A tryptophan, offering both a broad indole ring and the backbone groups of a strand, marks the binding site on this target, a zinc-ribbon domain-containing protein from Eubacteriales. All structures here are computer models, and their effects on binding are predicted rather than measured.

Target (possibly one domain of the protein): MTRPDSPAFNAPHRLLCRGKGWQAVFSCGLCGKEYAVCVPQADQPEQALTLAAAEAKLHFNWCRHCGAWVCDEHFNENRGLCTRCAPRICAACGAGVPAGDQFCTVCGAVQFEPSRHP

Starting 91-residue minibinder: GPLVEVEIEVDKKGRVKVEVEAKNGLKAYVEDIRVEDYQVSILVRVSNGRYVFVLAMIDLKEKEAIVKQRVYSKNGKRLPEVRYEIKVKIQ

Here is the predicted structure of the unmutated complex.
């Protein structure tokens, strides 16, 4: 199996013609939350999709375990994985940790632990 | 210019070096670096009590990166209005 040089952006999508130009709608791989990109200057649907994907990619996160591209709400940034693969659970006390918090609100434990230096 | 700057250097083999710089009497320290597959995660501590978490997803073929940063107060609460400069150099 050939190792890829980078993860491909493969979020589910659809392309719509909406008055002026094109609209591409990309969906979170876990919850289906949509991110729409309007490309009014694209001449062809392939061009529209390419330009829209480049913009949309910045608003999704790649799970290095399952390969899904997910919204911020479903990405555990401390683990680099989607919340299906790595739920936001405090390692010290087991409580749920809200998105964006680096300290457990129940026990105070830091959620981004220093890695051991290689 | 920016008060804090984080520079990430990635070589052809995927090795990562991180340097930080701060201005206006501030100091910045790299607390942790994690490199897993194409993801580089960095935790930076700033002498004013803030933390900067940087996540960079590296494309070695195109020599590009998708970079996200989140700045936190000393109490771990996100400060979404605060942004520092993140530079990525891919060899």

The binder lays its strands across target W62, F75, E77 and F112, while a loop reaches the target's N-terminal segment. Each trial makes replacements in the parent, the best design so far. Residues belong to the binder unless marked as the target's.

## Trial 1

The replacements are D37T, D59E and K68R. Loop residue D37 grazes target R64, D59 hydrogen-bonds to target S6, and K68 engages target F60, N61 and D72 through hydrogen bonds and a salt bridge. The variant's predicted affinity decreases. No reliable pose emerges; although E59 and R68 keep their charges, their longer side chains may fit these polar contacts poorly.

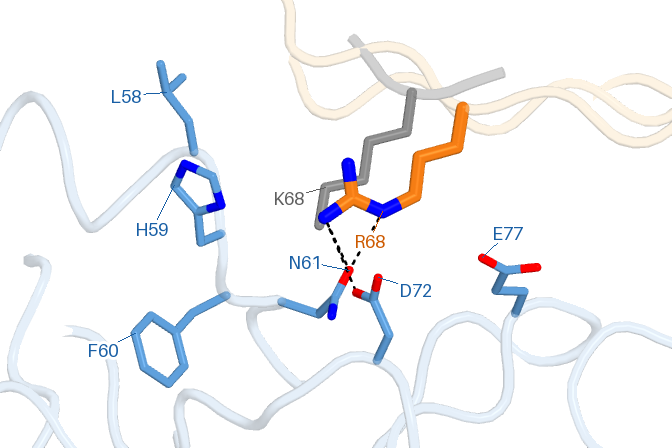
K68R near target F60, N61 and D72, with the old side chain gray, the new one orange and target residues blue. Dashes in these pictures mark polar contacts in a single prediction; some don't hold up in repeat predictions, and the text doesn't count them.

## Trial 2

E36L removes a salt bridge to target R64, K61Y changes a loop residue resting on target D5, and Y72F removes the hydroxyl from a residue hydrogen-bonded to the backbone of target G100. Swapping these in leaves a far weaker predicted binder. Its placement is uncertain, plausibly because leucine and phenylalanine cannot reproduce those polar links.

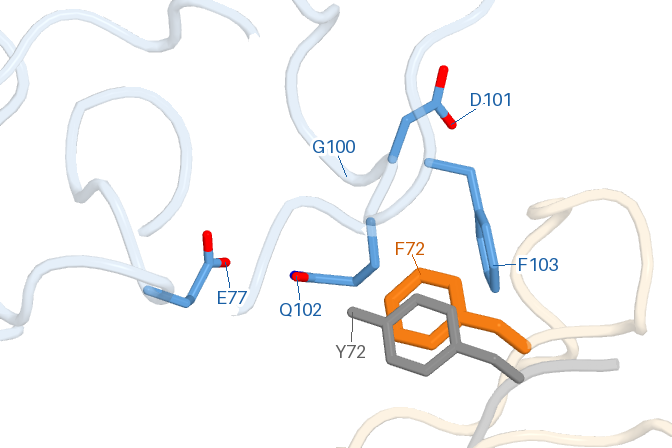
Y72F near target G100, D101 and Q102.

## Trial 3

D32Q alters a contact with target F112, P114 and S115. R70N and Y72N shorten strand 6 residues that meet target E77 and G100, respectively. For this variant, predicted binding is far lower. The model finds no dependable arrangement, and asparagine probably lacks both the charge and the reach needed along strand 6.

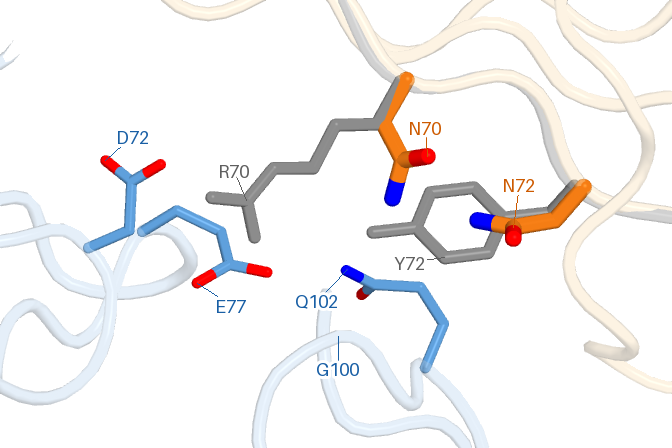
Y72N and R70N, overlaid on the parent's pose, near target D72, E77, G100 and Q102.

## Trial 4

D37M changes the aspartate beside target R64. On strand 4, Q39Y replaces a hydrogen-bond partner of the target W62 and G80 backbones, and S41R a small residue against target F112. The predicted outcome is a more stable complex, and this variant becomes the parent.

M37 packs on target R64, and its backbone bonds to target R3. Y39 lies on target W62 and bonds to its backbone, while R41 reaches the backbones of target E77 and N78. The longer side chains seem to fill out the interface, though their separate contributions are unknown.

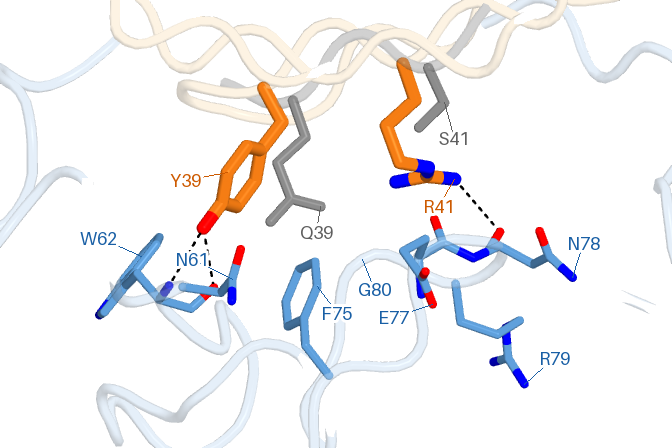
Q39Y and S41R near target W62, E77, N78 and G80.

## Trial 5

Y38N removes a loop ring that covers target P4 to P7 and W62. Y39F changes the tyrosine bonded to target W62, and R70K shortens a salt-bridge partner of target D72 and E77. The variant's predicted affinity decreases sharply. With no trustworthy pose, lost ring packing and lost hydrogen bonding both remain possible causes.

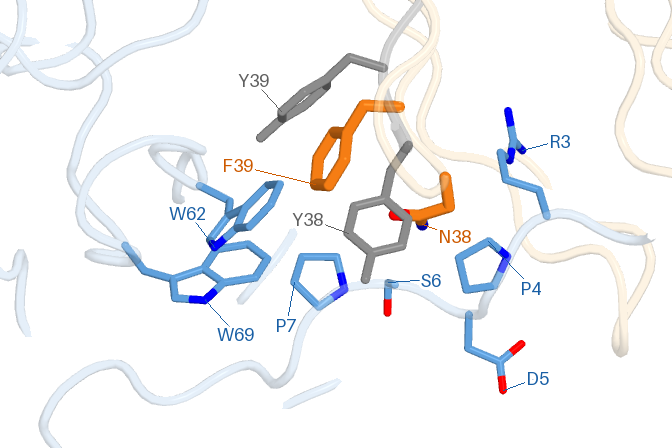
Y38N and Y39F near target P4, P7 and W62.

## Trial 6

Y38N is combined with R41N, at the arginine bonded to the target E77 and N78 backbones, and K77T, at a loop lysine paired with target D101. Swapping in these shorter residues gives a far weaker predicted binder. The pose is unresolved, perhaps because several separate attachments are weakened together.

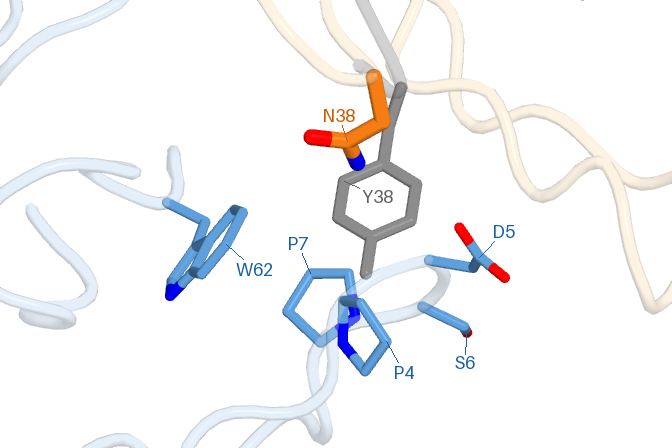
Y38N near target P4, D5, S6, P7 and W62.

## Trial 7

Y38N, R70K and K77T alter the ring against the target's N-terminal segment and the salt bridges to target D72, E77 and D101. For this combination, predicted binding is far lower. No convincing pose appears even with Y39 and R41 intact. Suspicion falls on the recurring Y38N, but it has not been tested alone.

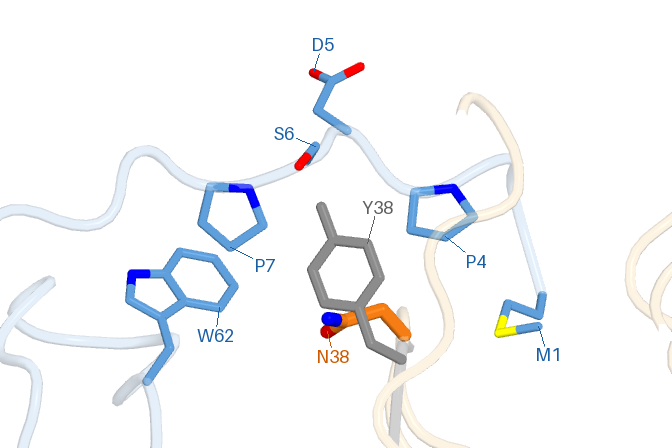
Y38N beside target P4 to P7 and W62.

## Trial 8

E31M and D32S change strand 3, where E31 brushes target S115 and D32 rests on target P114 and S115. K77A removes the lysine paired with target D101. The complex is predicted to be greatly destabilized.

M31 skims target E113, S32 hydrogen-bonds to it, and A77 has no lasting contact. K68 also loses its bond to target F60, and R70 its bridge to target D72. These losses may outweigh the new contacts, which include F53 against target F112.

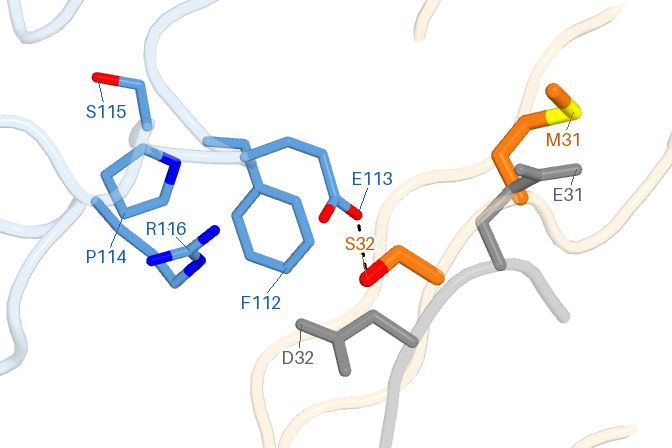
D32S and E31M near target F112, E113, P114 and S115.

## Trial 9

I33L changes a residue only just reaching target H117 and P118. M37F and Y38F alter the loop that packs on target R64 and W62 and bonds to the target's N-terminal segment. The variant's predicted affinity decreases steeply. It has no well-defined pose; a rigid ring at 37 may crowd the loop, or the Y38 hydroxyl may matter.

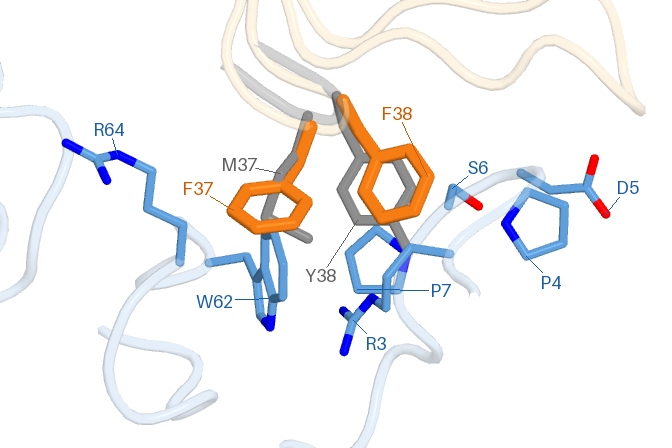
Y38F and M37F near target P4, P7, W62 and R64.

## Trial 10

Y38N and R41N again shorten the residues meeting target W62 and N78, now with I66M at a strand 6 contact with target K57 and L58. Swapping in this set leaves a much weaker predicted binder. No pose is established, and the two asparagines, shared with trial 6, obscure any effect of methionine.

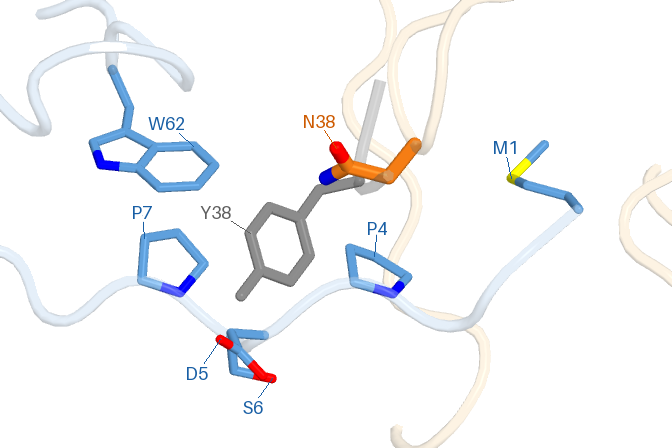
Y38N with target M1, P4 to P7 and W62.

## Trial 11

V35I enlarges a residue at the fringe of target R3, R41N shortens the partner of target E77 and N78, and I66L reshapes the contact with target K57 and L58. For this variant, predicted binding is much lower, and no reliable pose is found. The other replacements are conservative, so losing arginine's reach is the likeliest cause.

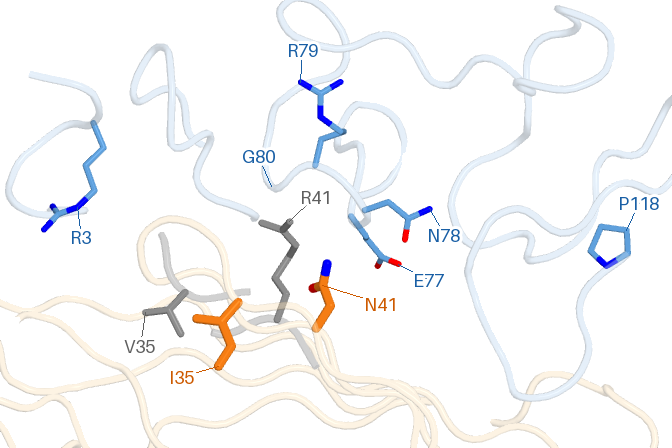
R41N and V35I near target R3, E77 and N78.

## Trial 12

D32N neutralizes the residue against target P114 and S115, Y39Q restores glutamine in place of the ring on target W62, and L55F enlarges a strand 5 contact with target F75. The predicted outcome is a far more stable complex, and the variant becomes the parent.

The pose shifts, bringing N32, R34 and R41 against target F112, while F55 lies on target F75. Q39 hydrogen-bonds to target R64 and the backbones of target W62 and G80. Its amide, both donor and acceptor, appears to suit this polar spot, so the gain in trial 4 need not have come from tyrosine.

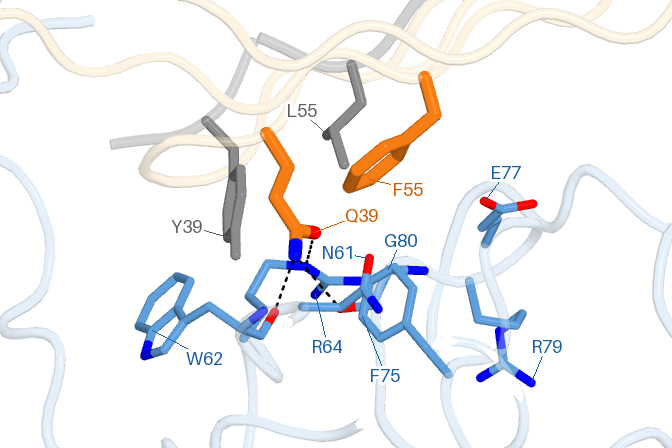
Y39Q and L55F near target W62, R64, F75 and G80.

## Trial 13

G14F and G76V replace glycines that graze target M1 and F103, respectively, and V16I changes a strand 2 residue with no lasting target contact. The variant's predicted affinity decreases. F14 packs on target R3 and V76 on target F103, while I16 stays out of contact and R34 loses its bond to target P114. The glycines may permit backbone shapes worth more than the added packing.

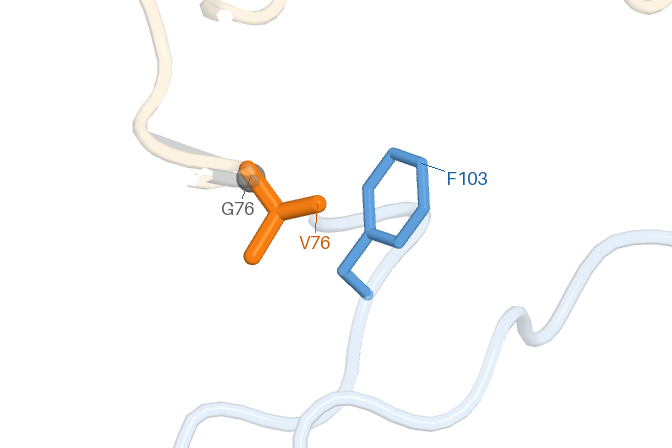
G76V beside target F103.

## Trial 14

Y38N removes the ring on target D5 to P7 and W62, L43M changes a contact with target F112, and D59Y replaces a salt-bridge partner of target K57. Swapping these in leaves a weaker predicted binder.

M43 extends its packing to target Q102, but N38 and Y59 make only glancing contacts, and Q39 loses its bonds to target R64 and G80. Shrinking residue 38 and removing the salt bridge probably loosen this side of the interface.

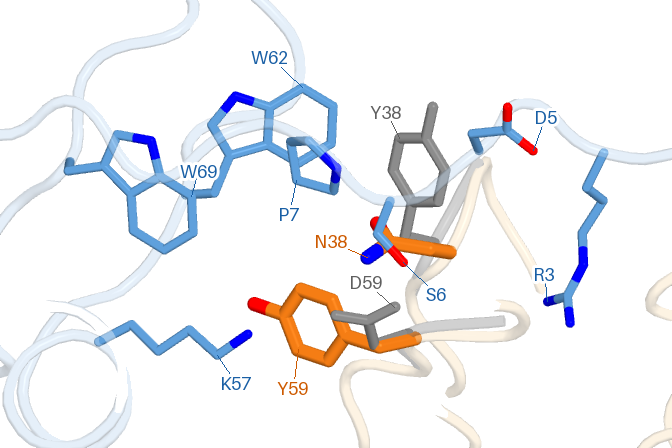
Y38N and D59Y near target S6, P7, K57 and W62.

## Trial 15

E36Q neutralizes the partner of target R64, Q39R replaces the amide bonded to target W62, R64 and G80, and R41F changes a residue against target N78, R79 and F112. For this variant, predicted binding is far lower. The pose is indeterminate. Removing an acid and adding a base beside target R64 is probably unfavorable, and phenylalanine offers no side-chain hydrogen bond.

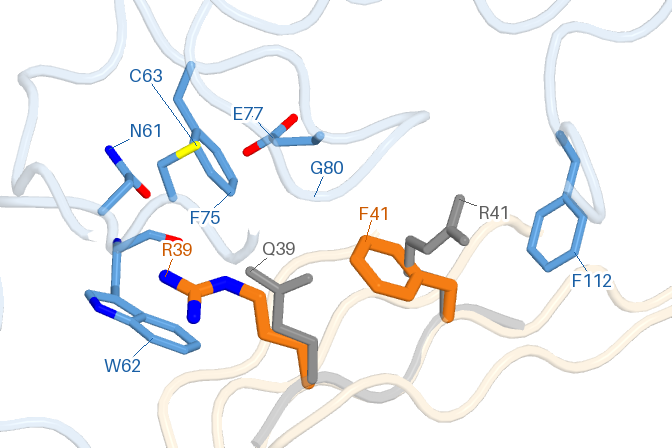
Q39R and R41F, overlaid on the parent's pose, near target W62, E77, G80 and F112.

## Trial 16

K13R changes a loop residue brushing target M1, M37F the packing on target W62 and R64, and Q39K the neighboring hydrogen-bond network. The complex is predicted to be strongly destabilized, and no credible pose emerges. A ring at 37 and a positive charge at 39 echo trials 9 and 15, and either could be responsible.

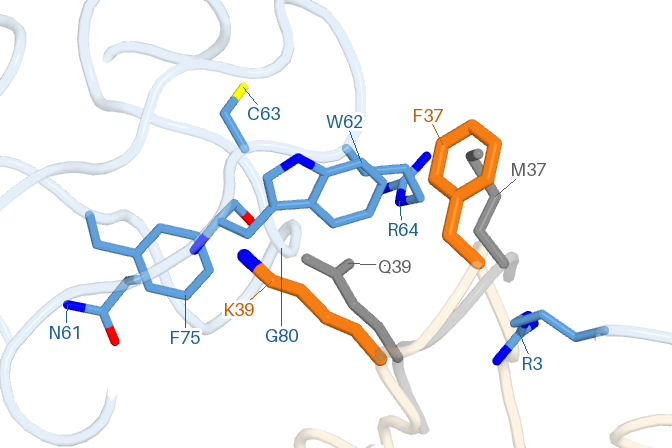
M37F and Q39K, overlaid on the parent's pose, near target W62, R64 and G80.

## Trial 17

V35I changes a strand 3 residue that skims target M1. K77I, in a loop, and E85V, on strand 7, replace charged residues with no persistent target contact in this parent. The variant's predicted affinity increases, and it becomes the parent.

I35 and I77 make no steady contact, and V85 only grazes target L58, so direct contacts do not explain the gain. Elsewhere, F55 gains packing on target E77, and the D11 and L60 backbones bond to target R3 and S6, respectively. Y38 leaves target P7 and W62. A small reseating of the binder may be responsible.

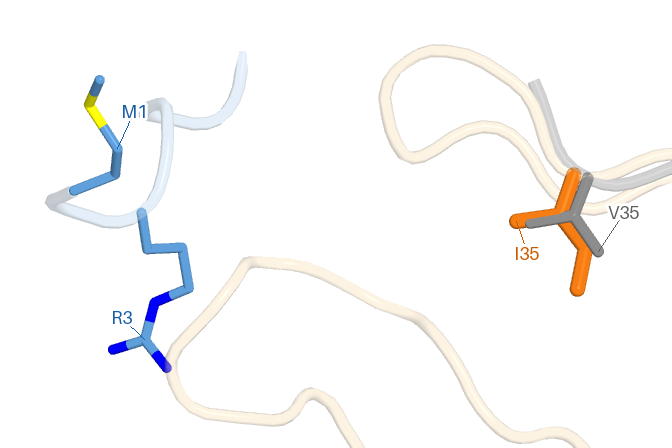
V35I near target M1 and R3.

## What the target favors

The best design comes from trial 17 and carries D32N, V35I, D37M, S41R, L55F, K77I and E85V. Its interface is confidently modelled, and its predicted binding far exceeds that of the start.

Final sequence: GPLVEVEIEVDKKGRVKVEVEAKNGLKAYVENIRIEMYQVRILVRVSNGRYVFVFAMIDLKEKEAIVKQRVYSKNGIRLPEVRYVIKVKIQ

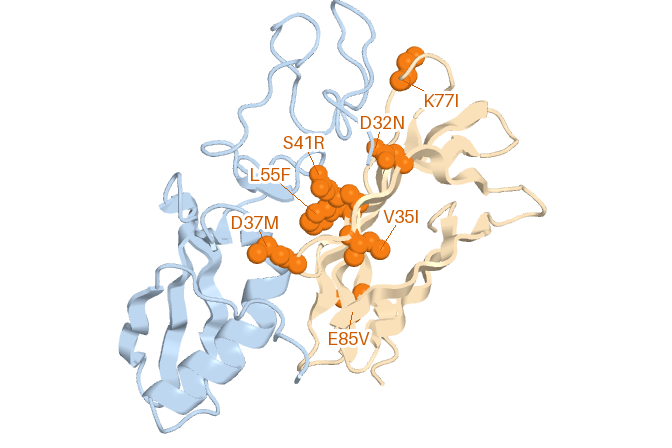
The final complex, with the target pale blue, the binder pale orange and side chains that differ from the start as orange spheres.

Because replacements are always grouped, preferences at single positions are inferences. Around target W62 and R64, the predictions favor an acid at 36, flexible methionine at 37 and a neutral amide at 39, with tyrosine at 38 against the target's N-terminal segment. They also favor a long hydrogen-bond donor at 41, reaching the target N78 and R79 backbones, and nonpolar residues at 43, 53 and 55 over target F112 and F75. The best design retains D59 against target K57, K68 and R70 against the acidic patch of target D72 and E77, and Y72 bonded to target G100.

The predictions disfavor combinations that shorten residues 38, 41 or 70, put a ring at 37 or a positive charge at 39, or trade established polar contacts for hydrophobic bulk.